Substitutions in an antibody Fv against lumazine synthase

The target was 6,7-dimethyl-8-ribityllumazine synthase from Nitrososphaerota: MKIAIVVAEFNQKITSRMYDVALETAKKLNLDVIHTSNVPGIFDMPLVIDKLLQRSDVDAVVTLGAVIKGQTKHDEVIAHSTARNIAKLSVKHQKPVSLGISGPGMQVRQAYARIRPVSENAVNAVFKVHNEIKEIEK

The starting binder was an antibody Fv: VH: QVQLVQSGAEVKKPGASVKVSCKASGYIFTGYNYNWMRQAPGQGLEWMGWIKTNNRKTTYADKFQGRVTFTLDTSISTAYMELSRLRSDDTAVYYCARQHIFNRSLDYWGQGTLVTVSS VL: DVVMTQSPLSLPVTLGQPASISCRSSQSLLDFDGDAMLHWYLQKPGQSPQLLIYLEDKRFSGVPDRFSGSGSGTDFTLKISRVEAEDVGVYYCMQTLKAPYTFGQGTKLEIK

The predicted pose of the binder on its target:
Amino acid sequence: MKIAIVVAEFNQKITSRMYDVALETAKKLNLDVIHTSNVPGIFDMPLVIDKLLQRSDVDAVVTLGAVIKGQTKHDEVIAHSTARNIAKLSVKHQKPVSLGISGPGMQVRQAYARIRPVSENAVNAVFKVHNEIKEIEK
Amino acid sequence: QVQLVQSGAEVKKPGASVKVSCKASGYIFTGYNYNWMRQAPGQGLEWMGWIKTNNRKTTYADKFQGRVTFTLDTSISTAYMELSRLRSDDTAVYYCARQHIFNRSLDYWGQGTLVTVSS
Amino acid sequence: DVVMTQSPLSLPVTLGQPASISCRSSQSLLDFDGDAMLHWYLQKPGQSPQLLIYLEDKRFSGVPDRFSGSGSGTDFTLKISRVEAEDVGVYYCMQTLKAPYTFGQGTKLEIK
């Protein structure tokens, strides 16, 4: 299974550690990470995801990001809009895209606590959904 | 555990080429970029350039432009550096290192490969 | 090119005493997020370089807390609070803000 990872640079102290956990999880699941894209913020993910999902060598996309309360005036709108666009892109391309975006509405302490569970779950999700789609298509 | 193992020492004549390998283990190779450095005997460290695993895009230091080529074989988790038209002042230990894509530090280095260029 | 200048180039130190190594860049190493793209390496005798400090002041995994870094965008300092025998070697600062990436000349730390 070949995956791409899209990581937000915003809150990089958090998201860089999320990336490290995602690589660990991918290795444990014996997944091939064939591409990593850095984007300025989670709002910038949908176009990059669309381009990656067009590639025949990409089976799924894992997103990684953190939306901490009070950092932007529009953090909740951006988080919900991005999640909806990601879900639409997954269906459009018939390939899993996981939501490894923590928040919105969390404190900095919560963001650090969520690094491992959110990142592990995002990688596990594309693995499980990919296998479920294969079962459906038999 | 993260490990980078380089190919063995080489002795070359002026005008020849050398290709050094750097095999990675213990991590996802494609999660990082790869840099090459060299160190002449008794001298400091010199950056030669880097290669991105996503697209094989390279950047070479000007002094090596036209003589050096970086390549990757992701199927065996290996980076390569080839230096052509060797001269005696290319005698050095050559290092590969992986680069963290966020903080850009070179966090793990290979053991080094001595290349000696003599007539 | 960004020029990196280290001082001193030779640093004899008594065991158990503090040591300080300076590194100056010809231009600011701050990226657009305010992170200083400055890293410190130790090359022990006969070994390859090993990462000590990344992004000016962050200790790499497994590095003892007697090592610390600080800086101001162009002026950087590596401090060792109490020098041990295993700290002998050549210390390099390195910038990764812009290519070509550049190293300082090195500081050789020796026990008196």

The site spanned a target helix running from about Q12 to K27, strand residues V7, H35, T36 and N38, and the adjoining loops. Target residues carry no prefix here, while H: and L: mark the antibody's heavy and light chains, each numbered sequentially. At the start, CDR-H1 lay against Y19, L23, A26, K27 and V33, CDR-H2 met H35 and T36, and CDR-H3 reached both helix and strands.

All structures and effects on binding described here were inferred by computation, not observed in experiments. Each mutant was made from the best design so far, called the baseline, and compared with it.

The first mutant, H:G31A, added a methyl group to a CDR-H1 glycine whose backbone hydrogen-bonded to Y19. It was strongly disfavored by the calculation. No reliable placement of the antibody emerged, so the cause is uncertain, but the position may lack room for a side chain or need a backbone shape that suits glycine.

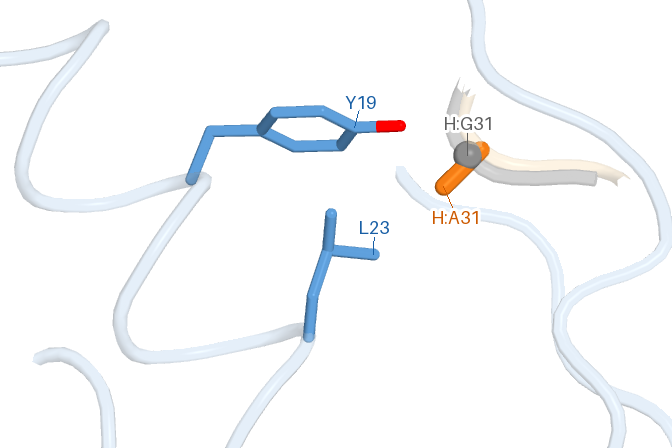
H:G31A is shown near Y19 and L23, with the old side chain in gray, the new one in orange and target residues in blue. Here and below, any dashes link polar atoms that lie close in one sampled model; the description keeps to bonds found in a majority of the models.

L:M37Y + L:K58E changed residues in CDR-L1 and CDR-L2 that had no lasting contact with the target. The pair gave a predicted gain and became the baseline. L:Y37 hydrogen-bonded to Q12, while L:E58 lay against K13 and formed salt bridges with K13 and R17. Nearby, L:D33 gained a hydrogen bond to Q12 and L:D57 a salt bridge to K13. Replacing a positive charge with a negative one plausibly suited this basic stretch of helix, although neither substitution was tested alone.

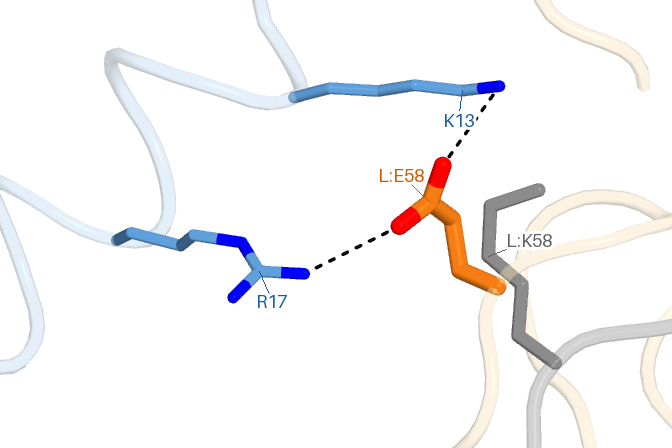
L:K58E is shown with target residues K13 and R17.

H:G31Y put an aromatic ring on the glycine whose backbone bonded to Y19. This mutant scored far below the baseline and yielded no dependable model of the complex. Since alanine had fared similarly, the likely problem was the loss of glycine itself, whatever the size of its replacement.

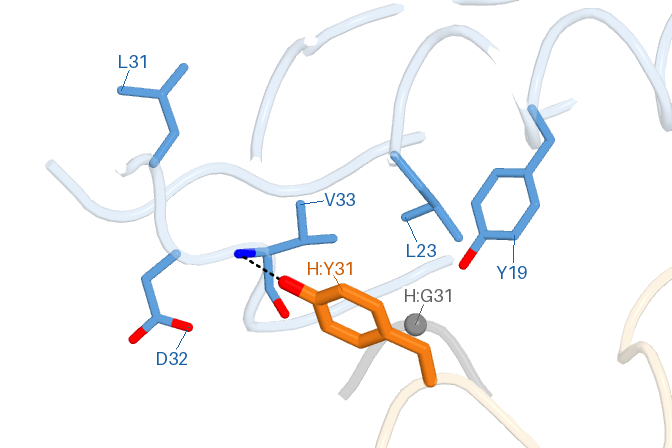
H:G31Y is shown among Y19, L23, L31, D32 and V33.

L:D33Q exchanged the CDR-L1 aspartate that hydrogen-bonded to Q12 for a longer, neutral amide. It was predicted to boost binding and was carried forward. The glutamine rested against E9 and F10 and hydrogen-bonded to the backbone of P40. Extra reach, and the removal of a negative charge near E9, may have helped in this setting.

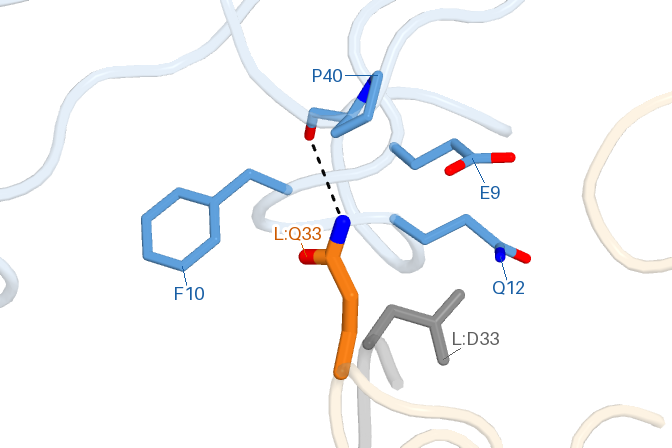
L:D33Q is shown with E9, F10, Q12 and P40.

H:I28Y + H:Y32I swapped residue types within CDR-H1, where the isoleucine had touched L23, A26, K27 and V33 and the tyrosine had leaned on L23. The result was a large predicted loss. The complex was too uncertain for new contacts to be read. The patch may depend on where each shape sits, but the blame could not be divided between the substitutions.

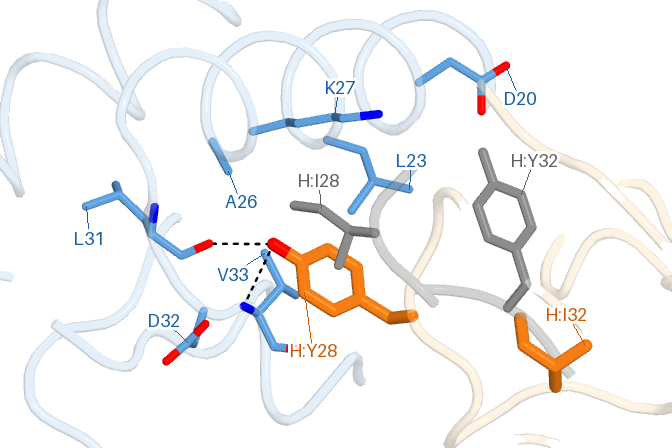
H:I28Y + H:Y32I is shown with target residues including L23, A26, K27 and V33.

H:F102V shrank a CDR-H3 residue that contacted V7, Q12, Y19, T36 and N38. The calculation favored it, making it the new baseline. Valine sat against V7, S16 and Y19. Its neighbor H:H100 gained contact with Y19 and a hydrogen bond to the S16 backbone, and the backbone of H:I101 bonded to N38. A backbone bond from H:N103 to Q12 and the salt bridge from L:E58 to K13 were lost. The smaller side chain probably let the loop settle more closely between helix and strands.

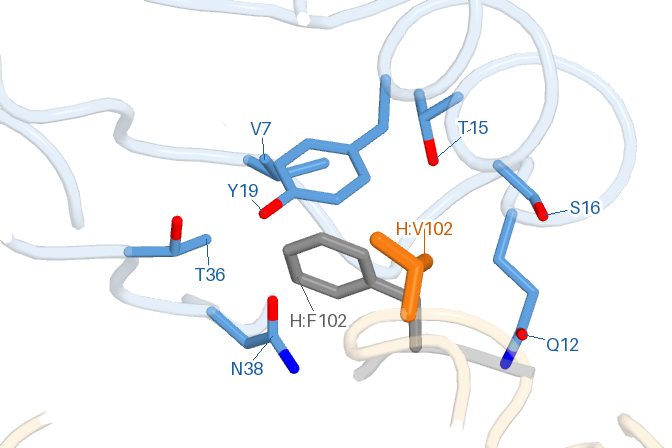
H:F102V is shown amid V7, Q12, T15, S16, Y19, T36 and N38.

H:I101N placed a polar residue where isoleucine touched T36 and bonded to N38 through its backbone. It ranked about level with the baseline and was not kept. Asparagine preserved those contacts and also touched Y19. A backbone hydrogen bond needs no particular side chain, which may explain the tolerance.

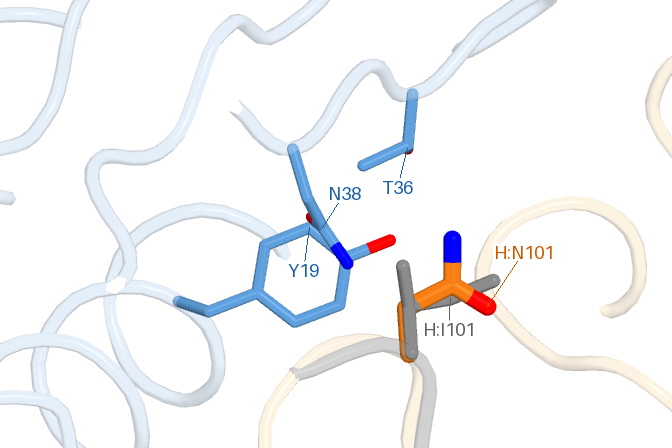
H:I101N is shown beside Y19, T36 and N38.

H:I28D + H:H100Y replaced the isoleucine lying on A26, K27 and V33, along with the histidine that touched S16 and Y19 and hydrogen-bonded to D20 and the S16 backbone. The mutant ranked far worse, with no trustworthy bound arrangement. A charge on a largely nonpolar patch could have been costly, as could a bulkier ring in the histidine's place, and their effects were not separable.

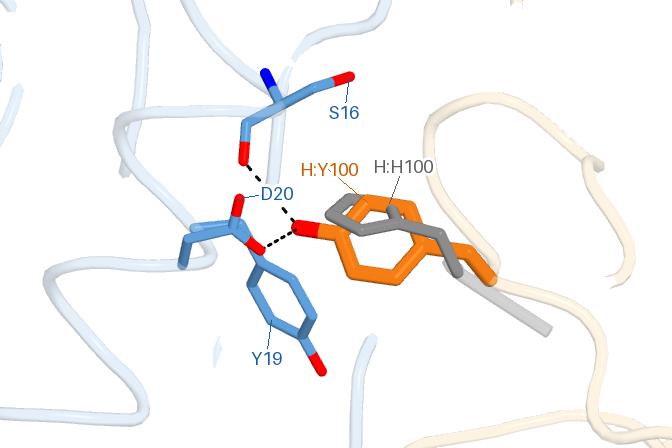
H:H100Y is shown with S16, Y19 and D20.

L:D57N neutralized the CDR-L2 aspartate that formed a salt bridge with K13. Predicted binding hardly moved, and the aspartate stayed. Asparagine hydrogen-bonded to the same lysine, suggesting that a polar partner sufficed here, at least with L:E58 next door.

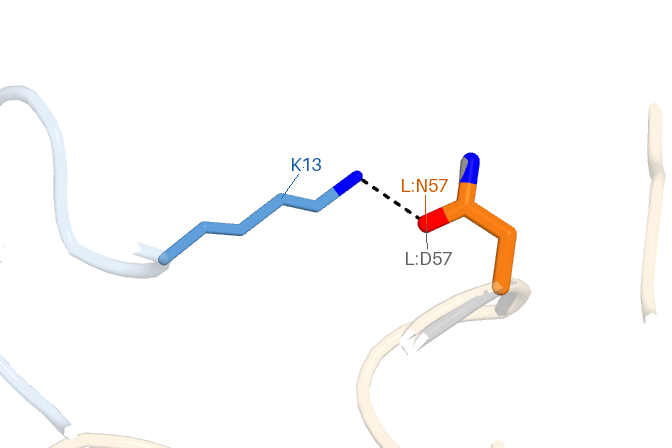
L:D57N is shown next to K13.

H:N103H altered a CDR-H3 residue that only grazed Q12 and S16. The calculation showed no real preference, so the baseline stood. Histidine lay against S16 and H:V102 reached Q12, but H:H100 lost its bond to the S16 backbone. These small changes may have cancelled out.

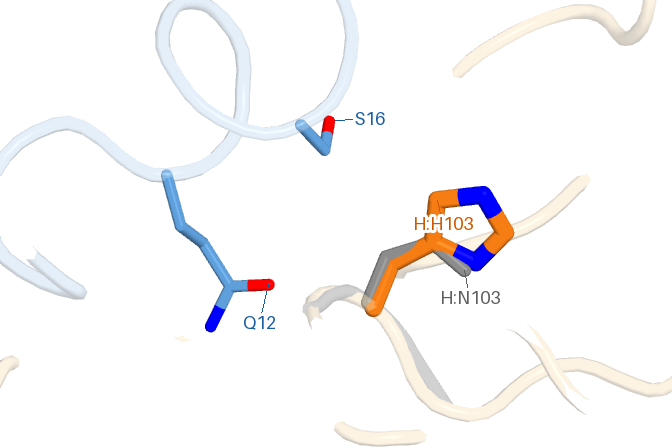
H:N103H is shown with Q12 and S16.

L:Q33D restored the original aspartate where glutamine now touched F10 and hydrogen-bonded to the backbones of F10 and P40. It scored about the same, and glutamine was retained. Aspartate kept only the packing against F10. The contacts did not explain why undoing an earlier gain cost so little. H:F102V had been added in between, so glutamine's advantage may depend on its surroundings.

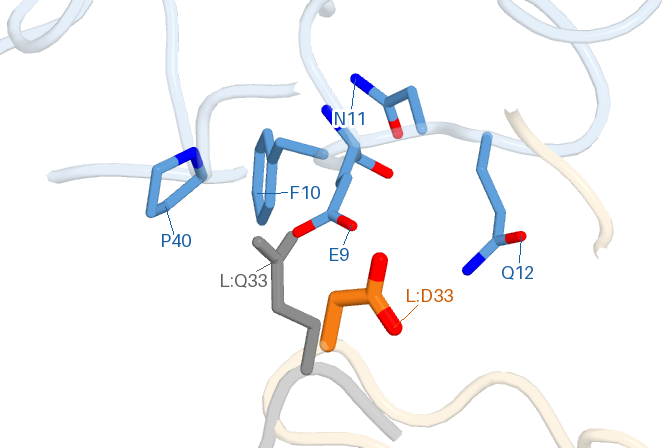
L:Q33D is shown with E9, F10, N11, Q12 and P40.

H:N103R introduced a long, positive side chain at the asparagine that skimmed Q12 and S16. There was neither a predicted gain nor a loss, and it was set aside. Arginine touched S16 and formed a salt bridge with D20. At the edge of an interface, such a pairing may only repay the cost of taking the charges out of water.

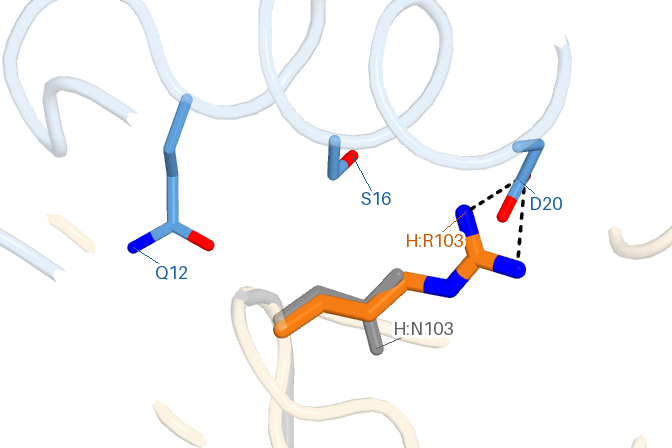
H:N103R is shown with Q12, S16 and D20.

H:H100A removed the ring that lay against S16 and Y19 and the residue's means of hydrogen-bonding through its side chain, where histidine had bonded to D20 and the S16 backbone. It was predicted to diminish binding. Alanine held no persistent contact with the target, which suggests that the histidine's combination of packing and polar bonds contributed to the interface.

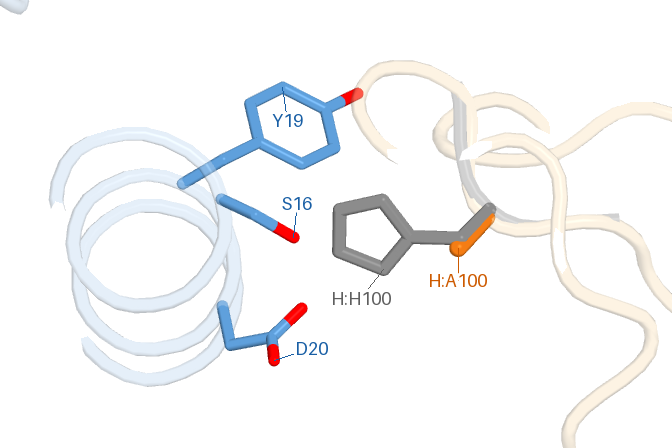
H:H100A is shown beside S16, Y19 and D20.

H:R104G deleted a CDR-H3 side chain that merely brushed E9. The ranking was essentially unchanged, and arginine remained. Glycine made no stable contact, while L:Q33 gained packing against E9 and L:Y37 lost its packing against Q12. The arginine apparently contributed little.

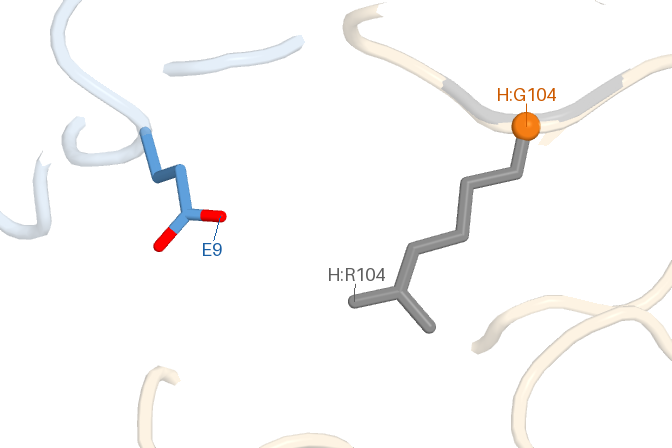
H:R104G is shown near E9.

H:I101P + H:N103E changed both the isoleucine that met T36 and N38 and the asparagine lying loosely by Q12 and S16. The pair scored on a par with the baseline and was not adopted. Proline touched Y19 and T36 and kept the backbone bond to N38. Glutamate formed a salt bridge with R17, which also engaged L:Y54 but lost its bridge to L:E58. R17 thus seemed to trade partners without net benefit.

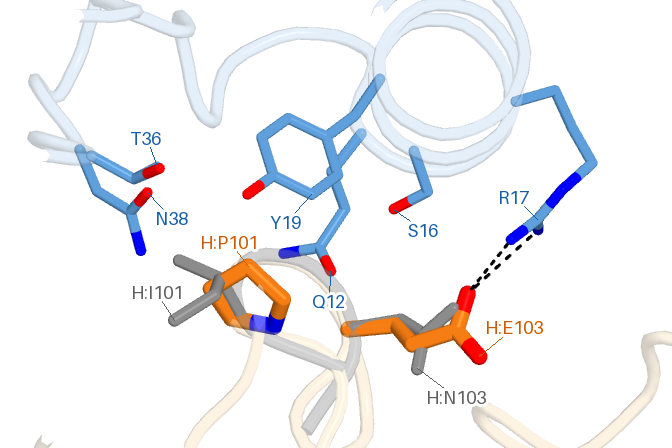
H:I101P + H:N103E is shown with Q12, S16, R17, Y19, T36 and N38.

H:N103Y + L:L55Y put tyrosines in place of that same asparagine and a CDR-L2 leucine resting on Q12 and K13. This mutant was disfavored by the calculation. H:Y103 touched S16, and L:Y55 kept the leucine's contacts while adding a hydrogen bond to Q12. H:R104 also paired with E9. However, H:H100 lost its Y19 contact and its bond to the S16 backbone, and L:Y37 no longer packed against Q12. One or both rings may have displaced useful neighbors.

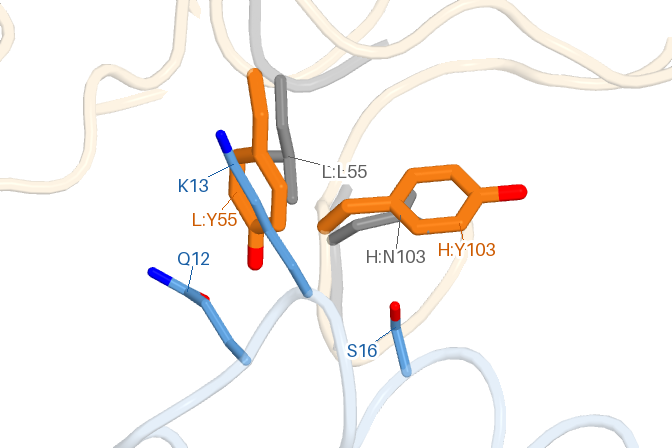
H:N103Y + L:L55Y is shown with Q12, K13 and S16.

The best design overall carried H:F102V + L:D33Q + L:M37Y + L:K58E. It ranked far better than the start, and its interface was predicted with confidence.

Its sequence was: VH: QVQLVQSGAEVKKPGASVKVSCKASGYIFTGYNYNWMRQAPGQGLEWMGWIKTNNRKTTYADKFQGRVTFTLDTSISTAYMELSRLRSDDTAVYYCARQHIVNRSLDYWGQGTLVTVSS VL: DVVMTQSPLSLPVTLGQPASISCRSSQSLLDFQGDAYLHWYLQKPGQSPQLLIYLEDERFSGVPDRFSGSGSGTDFTLKISRVEAEDVGVYYCMQTLKAPYTFGQGTKLEIK

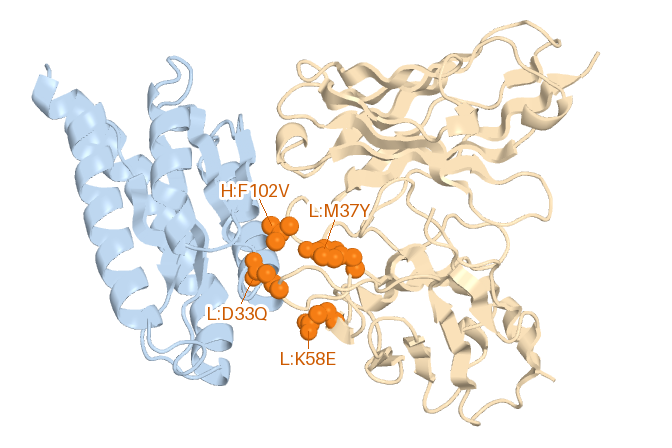
The whole final complex is shown with the target in pale blue, the binder in pale orange and the side chains that differ from the start as orange spheres.

Against this target, the predictions favored a heavy chain fitted closely to the helix and strands. In CDR-H1 that meant glycine at H:31 beside Y19, with H:I28 and H:Y32 covering the patch from L23 to V33. H:T30 and H:N54 bonded to the target backbone, though neither was varied. In CDR-H3 the preference was for histidine at H:100, facing S16, Y19 and D20, and a compact nonpolar residue at H:102. Position H:101 accepted different side chains, all of which kept its backbone bond to N38, and single substitutions at H:103 and H:104 made little difference.

On the light chain, the predictions favored tyrosine at L:37 toward Q12 together with an acid at L:58 toward K13 and R17. Either aspartate or asparagine served at L:57, and glutamine at L:33 was a less certain preference. They argued against adding a side chain at H:31 or trimming H:H100. On the evidence of paired substitutions only, they also argued against reshaping or charging the CDR-H1 patch, and against placing large rings at both H:103 and L:55.